Biochemist: How does a minibinder grip a helical surface rich in leucines, with polar side chains scattered among them? That is the problem posed by this STAS domain-containing protein from Rufibacter.

The target sequence is MMQKIITEKIGGKVIIVLQGDVDASDMRLSRRLTSPQSRSLEFNIWIDCSAVECIKTHGLCHFVNQLLLLKGANVSVMLLGLAEHQQRLLQLLHLDPLFTIVPDFEEAYQLVQAS

The starting binder is SKFSSEELFYIILVLKMMARAFRKGDKKKMKKPGKILEGLLSGDEKTRKDYLKHLEDEENIKKLMKEFGITPEEYEEAKKFVKSLENQ

Modelled complex:
């Protein structure tokens, strides 16, 4: 599924929601992050990991690679509905502490509202 | 996915090298595993097989693991992870 990018304002923050096949190099994403109007705002990226696609060999490795690219850009990244295999791979790689992991959008909303 | 368990195992080892370099903040050290990963995930079958053959050489993989600080225990962890995917 092609990457879907949704921008919302929640709790005084700009949230960029990524759905589908995550692509950190997507020009639509970089344009949002480098916009002059967005430079005074705190950005949070939410990745919807609840997609139906099972963790498959290439999808799992591509997923991790995209996460590293996003984290290397020094933006806050939240992972929503992460599948068990994705969690285990992040733990195996010792990358899980770099992300905020929540089960769904409701918990993501609550975290943003409480901050 | 079309990857065999053996291919996946080496992909995961290279990801561990890349992730370790990333966690240490060493961008230069990410380049080598990054290039290997591109080769292993290439759409070109010959390219994938050439990279896999290089990594399957015991001397080559041991040298690479030493370079990136990947322990024999981590090597076994990657094997177990790949096996766990086969049981689902």
């Amino acid at each position: 599924m092609m990457q879907k990018i949704i921008t919302e304002k929640i709790g005084g923050k700009v949230i960029i929601v990524l759905q589908g096949d995550v692509d950190a190099s997507d020009m639509r994403l970089s344009r949002r992050l480098t916009s002059p109007q967005s430079r005074s705002l705190e950005f949070n990226i939410w990745i919807d990991c609840s997609a139906v696609e099972c963790i498959k060999t290439h999808g799992l490795c591509h997923f991790v690679n995209q996460l590293l690219l996003l984290k290397g850009a020094n933006v806050s990244v939240m992972l929503l509905g992460l599948a068990e295999h994705q969690q285990r791979l992040l733990q195996l790689l010792h990358l899980d502490p770099l992300f905020t992991i929540v089960p769904d959008f409701e918990e993501a909303y609550q975290l943003v509202q409480a901050s | 996915s079309k990857f065999s368990s053996e291919e996946l195992f080496y992909i995961i080892l290279v990801l561990k090298m890349m992730a370790r370099a990333f966690r240490k903040g060493d961008k230069k050290k990410m380049k080598k595993p990054g290039k290997i990963l591109e080769g292993l995930l290439s759409g070109d079958e010959k390219t994938r097989k050439d990279y896999l053959k290089h990594l399957e050489d015991e001397e080559n993989i041991k040298k690479l693991m030493k370079e990136f600080g990947i322990t024999p225990e981590e090597y076994e962890e990657a094997k177990k992870f790949v096996k766990s995917l086969e049981n689902q």

Structural biologist: It has to cover the hydrocarbon while accommodating the polar groups. All structures and binding effects here are computed, with none measured. Each mutant is compared with the baseline, the best design so far.

Biochemist: The binder's Leu41, in helix 2, has no steady target contact. Is Leu41Met predicted to bind better?

Structural biologist: No, comparably. Methionine only grazes the target's Cys61 and His62, probably too lightly to matter.

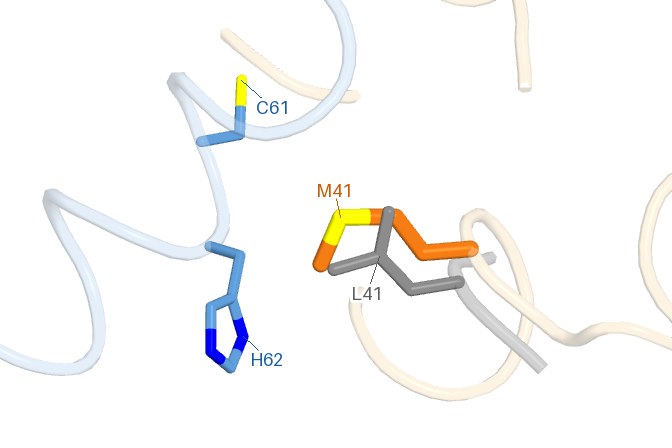
Leu41Met near target Cys61 and His62, with the old side chain gray, the new one orange and target residues blue. Dashes in these pictures mark polar contacts in a single prediction; a bond that most other predictions lack is treated as absent in the text.

Biochemist: Met18 rests on target Leu68, Ala19 on Leu95, and Phe81 on Leu60, Arg88, Leu89 and Leu92. Say we engineer Met18Val/Ala19Leu/Phe81Ile: gain, loss or no real change?

Structural biologist: A large predicted loss, with no reliable docking arrangement. Reshaping three contacts may spoil the fit, but their effects are inseparable.

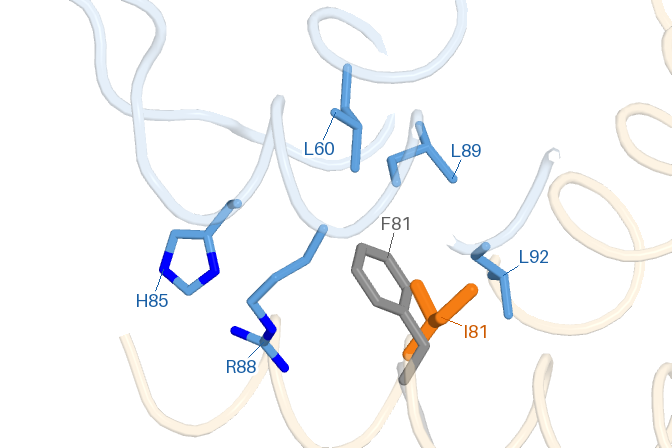
Phe81Ile, laid onto the baseline pose, with target Leu60, Arg88, Leu89 and Leu92.

Biochemist: Can Phe81Met alone, at that same patch, be regarded as beneficial?

Structural biologist: No, it is predicted to be severely detrimental, and the binder's placement becomes uncertain. A flexible chain apparently cannot replace the broad, rigid ring.

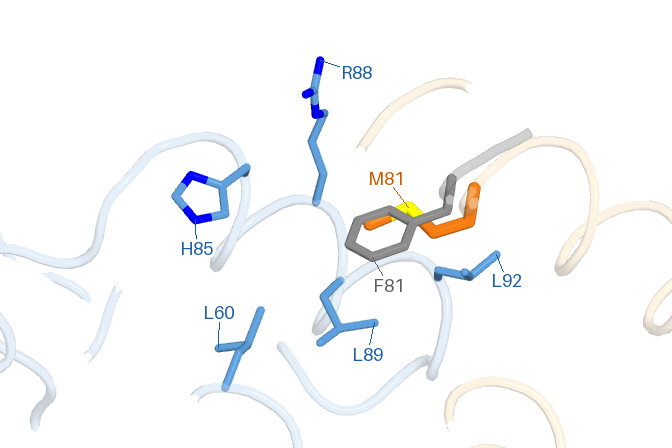
Phe81Met with target Leu60, Arg88, Leu89 and Leu92.

Biochemist: Arg23 hydrogen-bonds to the target's Leu93 backbone and lies against His94 and Leu95. Your verdict on Arg23Met: tighter, looser or the same?

Structural biologist: Predicted about the same. Methionine meets Leu95 and Leu98, and that nonpolar contact may offset the lost bond.

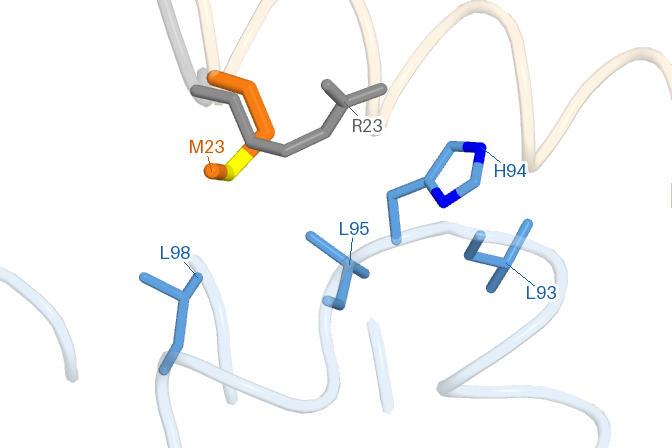
Arg23Met with target Leu93, His94, Leu95 and Leu98.

Biochemist: Leu8 only brushes target Thr57 and Cys61. Is Leu8Ser predicted to be the better binder?

Structural biologist: Yes, and it becomes the baseline. Serine sits against Thr57 and hydrogen-bonds to it. The binder's Ile11 and Ile12 also reach Thr57, and Ala19 reaches target Leu93, so the smaller residue may let helix 1 settle closer.

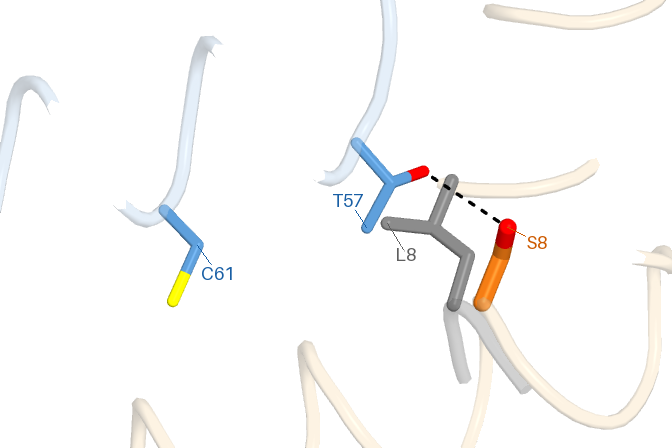
Leu8Ser with target Thr57 and Cys61.

Biochemist: Leu15 covers target Cys61, Val64 and Leu93; Ala19 touches Leu93 and Leu95; Phe22 meets Leu68, Lys71, Gly72 and Leu98. Gain or loss from Leu15Met/Ala19Ser/Phe22Asp?

Structural biologist: A large predicted loss, leaving no dependable model of the complex. Burying aspartate among leucines should be costly, though the other changes could contribute.

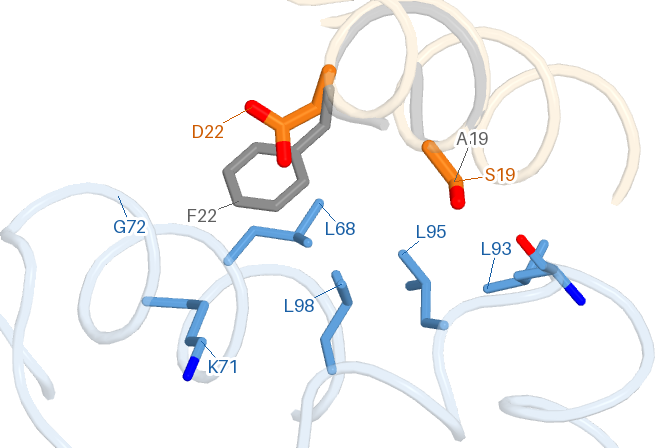
Phe22Asp and Ala19Ser, laid onto the baseline pose, with target Leu68, Leu93, Leu95 and Leu98.

Biochemist: Back to Arg23, bonded to the target's Leu93 backbone. Is Arg23Lys beneficial?

Structural biologist: No, strongly detrimental in the prediction. Lysine bonds to the His94 backbone instead, still touching His94 and Leu95. Binder Ile11 loses Thr57, and binder Leu37 loses Cys61. These contacts don't explain so large a drop, given that methionine is tolerated.

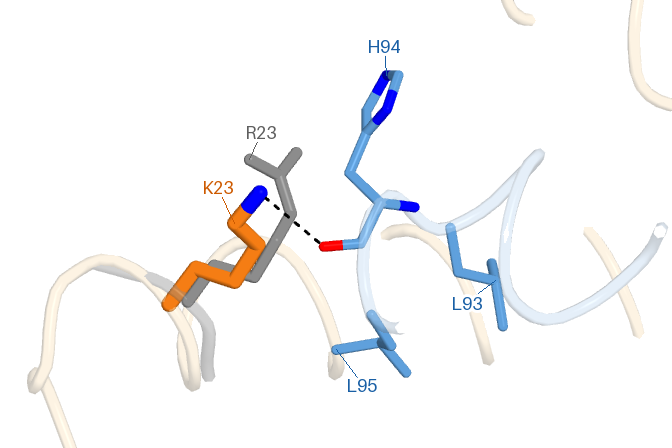
Arg23Lys with target Leu93, His94 and Leu95.

Biochemist: Ser8 bonds to target Thr57, Arg23 to the Leu93 backbone, and the binder's Leu85 touches target Leu60 and His85. Your verdict on Ser8His/Arg23Trp/Leu85Phe?

Structural biologist: Much looser, as modelled. His8 has no stable partner, and the neighboring contacts gained with serine vanish. Trp23 bonds to the target's His94 backbone and meets Pro97 and Leu98, while Phe85 keeps only His85. Added bulk may displace the binder, but no single change can be blamed.

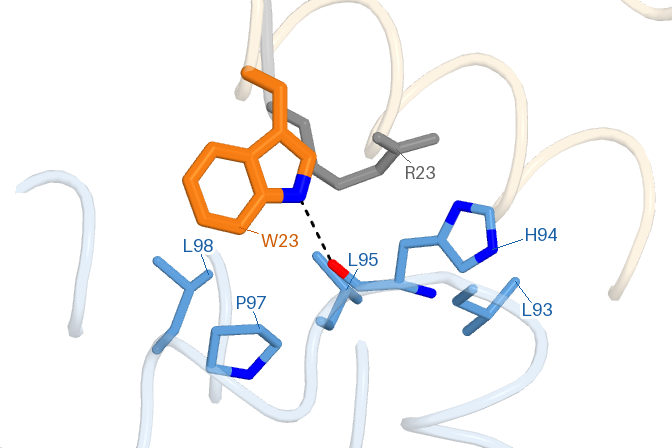
Arg23Trp with target His94, Pro97 and Leu98.

Biochemist: In this baseline, Glu77 just skims target Leu92. Is Glu77Gly predicted to bind better?

Structural biologist: No, comparably. Glycine skims it too, and binder Arg23 moves its backbone bond from Leu93 to His94. The glutamate seems dispensable.

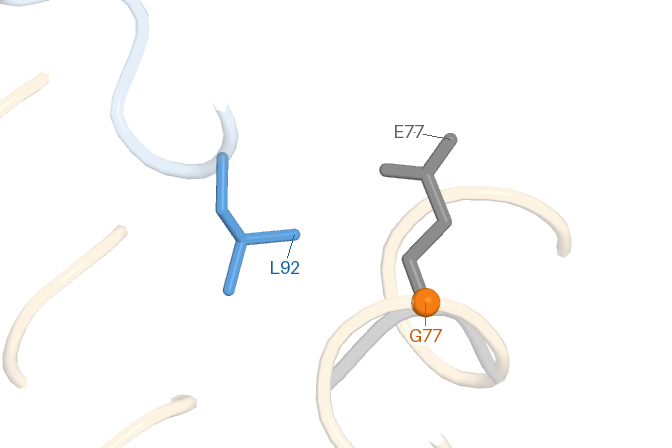
Glu77Gly with target Leu92.

Biochemist: Say we make Leu15Gly, at the residue covering target Cys61, Val64 and Leu93. Gain or loss?

Structural biologist: A large predicted loss, with no trustworthy bound position. Glycine probably leaves a hydrophobic cavity and may destabilize helix 1.

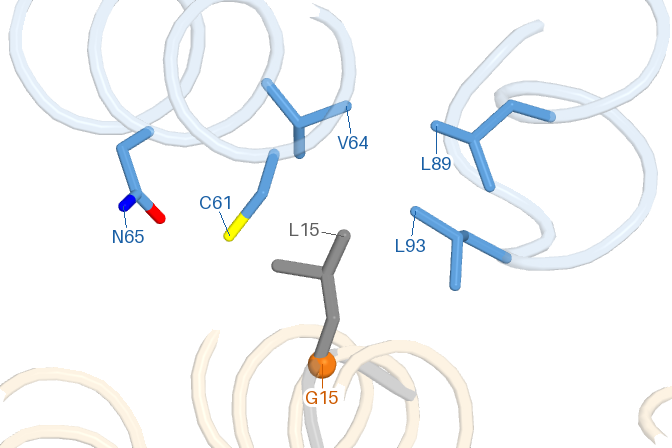
Leu15Gly, laid onto the baseline pose, with target Cys61, Val64 and Leu93.

Biochemist: Phe22 lies against target Leu68, Lys71, Gly72 and Leu98. Does Phe22Tyr help?

Structural biologist: No, it is predicted to hurt badly. The ring keeps all but Gly72, yet Ser8's hydrogen bond goes, along with Ile11's contact with Thr57 and Ala19's with Leu93. Accommodating the hydroxyl may shift the whole helix.

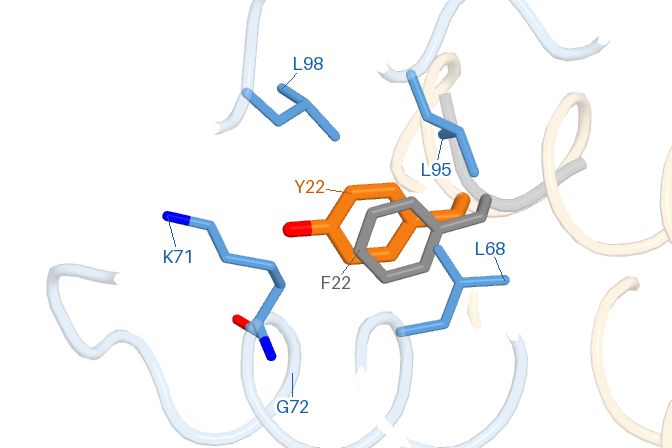
Phe22Tyr with target Leu68, Lys71, Gly72 and Leu98.

Biochemist: Ser8Met replaces the hydroxyl bonded to target Thr57. Tighter, looser or the same?

Structural biologist: Predicted much looser. Methionine touches Thr57 without bonding, and the neighboring contacts gained with serine disappear. Binder Lys16 gains packing on Leu92, and Leu37 on Asn65, apparently too little to compensate. This spot seems to favor a small residue.

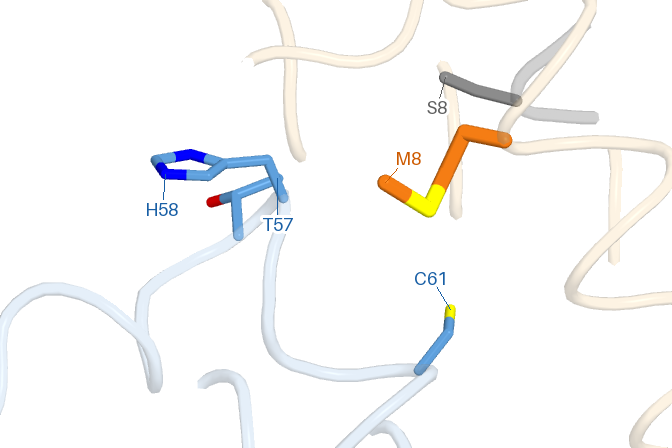
Ser8Met with target Thr57, His58 and Cys61.

Biochemist: Leu41 now rests on target His58 and Cys61. Is Leu41Met predicted better in this setting?

Structural biologist: No, comparable again. Methionine keeps both contacts, so either nonpolar chain seems adequate.

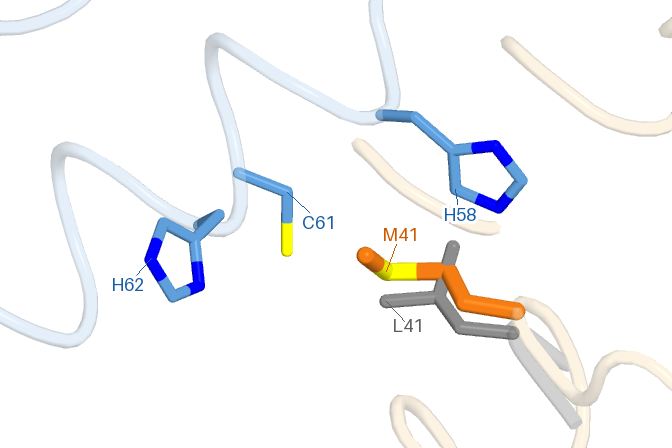
Leu41Met with target His58, Cys61 and His62.

Biochemist: Lys16 bonds to the target's Leu92 backbone and touches Leu93, Met18 grazes Asn65 and Leu68, and Arg23 bonds to the Leu93 backbone. Gain or loss from Lys16Tyr/Met18Lys/Arg23Leu?

Structural biologist: A predicted gain, and all three enter the baseline. Tyr16 keeps the backbone bond and covers Leu92 and Leu93. Lys18 hydrogen-bonds to Asn65 and leans on Leu68. Leu23 gives up its bond but lies against His94, Leu95 and Leu98. Elsewhere, contacts are traded: binder Ile12 gains Cys61, for instance, while Ile11 loses Thr57. Better leucine coverage plus a polar partner for Asn65 could explain the gain, though no change is isolated.

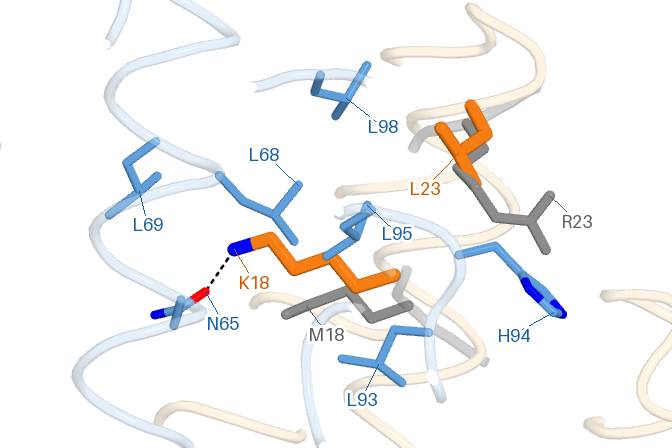
Arg23Leu and Met18Lys with target Asn65, Leu68, His94, Leu95 and Leu98.

Biochemist: Ser8 now touches target Thr57 without a hydrogen bond. Is Ser8Met beneficial here?

Structural biologist: No, it is predicted to be detrimental, though less so than before. Methionine touches Thr57, but binder Ile12 loses Thr57 and Cys61. That suggests serine's size matters apart from its bond.

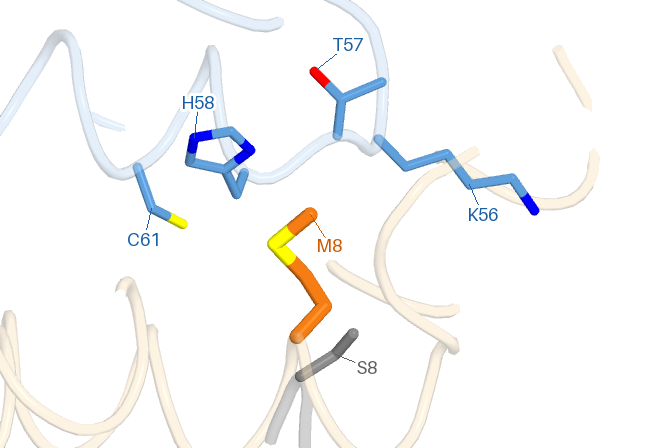
Ser8Met with target Thr57, His58 and Cys61.

Biochemist: Ile11 touches target Cys61, Leu41 meets His58 and His62, and Gln88 hydrogen-bonds to target His85. Your verdict on Ile11Ala/Leu41Met/Gln88Asn?

Structural biologist: Predicted about the same. Ala11 only brushes Cys61 and Asn88 has no lasting contact. Met41 adds Cys61, while binder Ser1 and Phe3 pick up His58 and Thr57, respectively. Gains and losses may cancel.

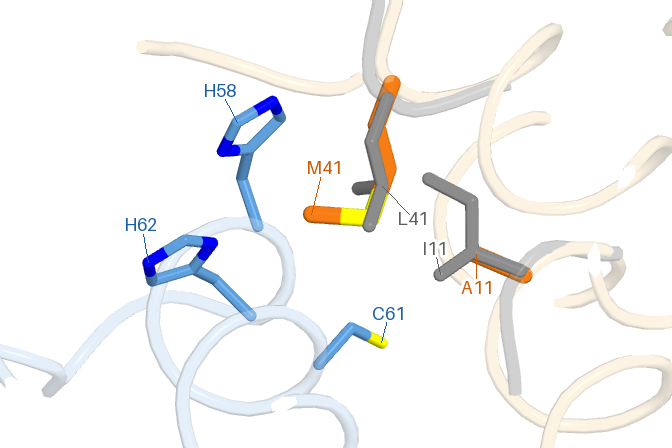
Leu41Met and Ile11Ala with target His58, Cys61 and His62.

Biochemist: Ser84 hydrogen-bonds to the target's Arg88. Is Ser84Asp predicted to be the better binder?

Structural biologist: No, comparable. Aspartate forms a salt bridge with Arg88, but the cost of shedding water may cancel the attraction.

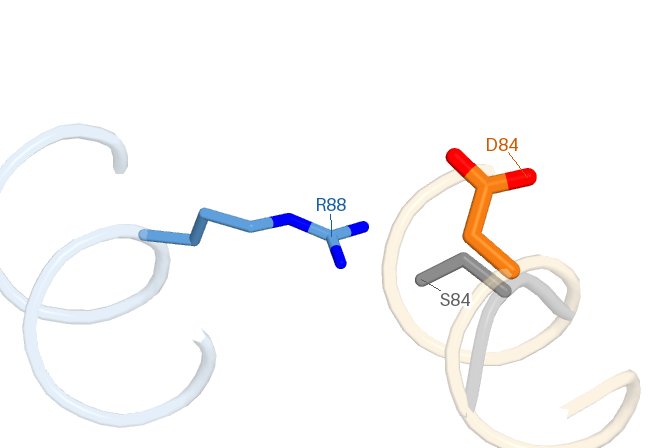
Ser84Asp with target Arg88.

Biochemist: Which design comes out best?

Structural biologist: The one carrying Leu8Ser/Lys16Tyr/Met18Lys/Arg23Leu, predicted to bind far better than the start, with a confidently modelled interface.

Its sequence is SKFSSEESFYIILVLYMKARAFLKGDKKKMKKPGKILEGLLSGDEKTRKDYLKHLEDEENIKKLMKEFGITPEEYEEAKKFVKSLENQ

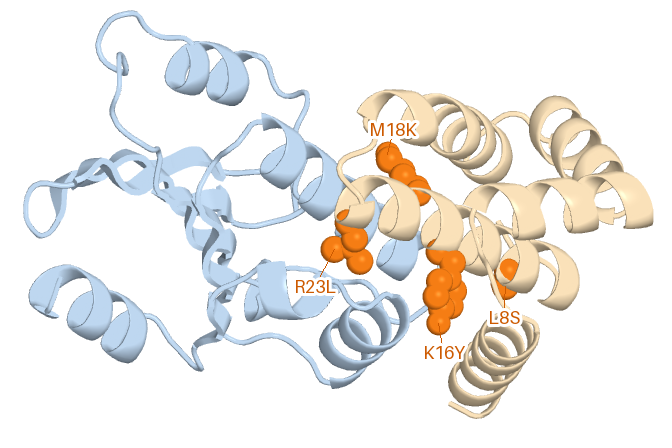
The final complex, with the target pale blue, the binder pale orange and side chains differing from the start as orange spheres.

Biochemist: So what does this target want from a binder?

Structural biologist: The predictions favor a nonpolar core from helices 1 and 5: Leu15 over target Cys61, Val64 and Leu93, Phe22 between Leu68 and Leu98, and Phe81 against Leu60, Leu89 and Leu92. They favor a small residue, serine, at binder position 8 beside Thr57. As a set, they also favor Tyr16 over Leu92, Lys18 bonding to Asn65, and Leu23 against Leu95 and Leu98. Binder positions 41, 77 and 84 tolerate the changes tried. The predictions argue against bulk at 8, glycine at 15, a ring hydroxyl at 22, lysine at 23 and methionine in place of the ring at 81.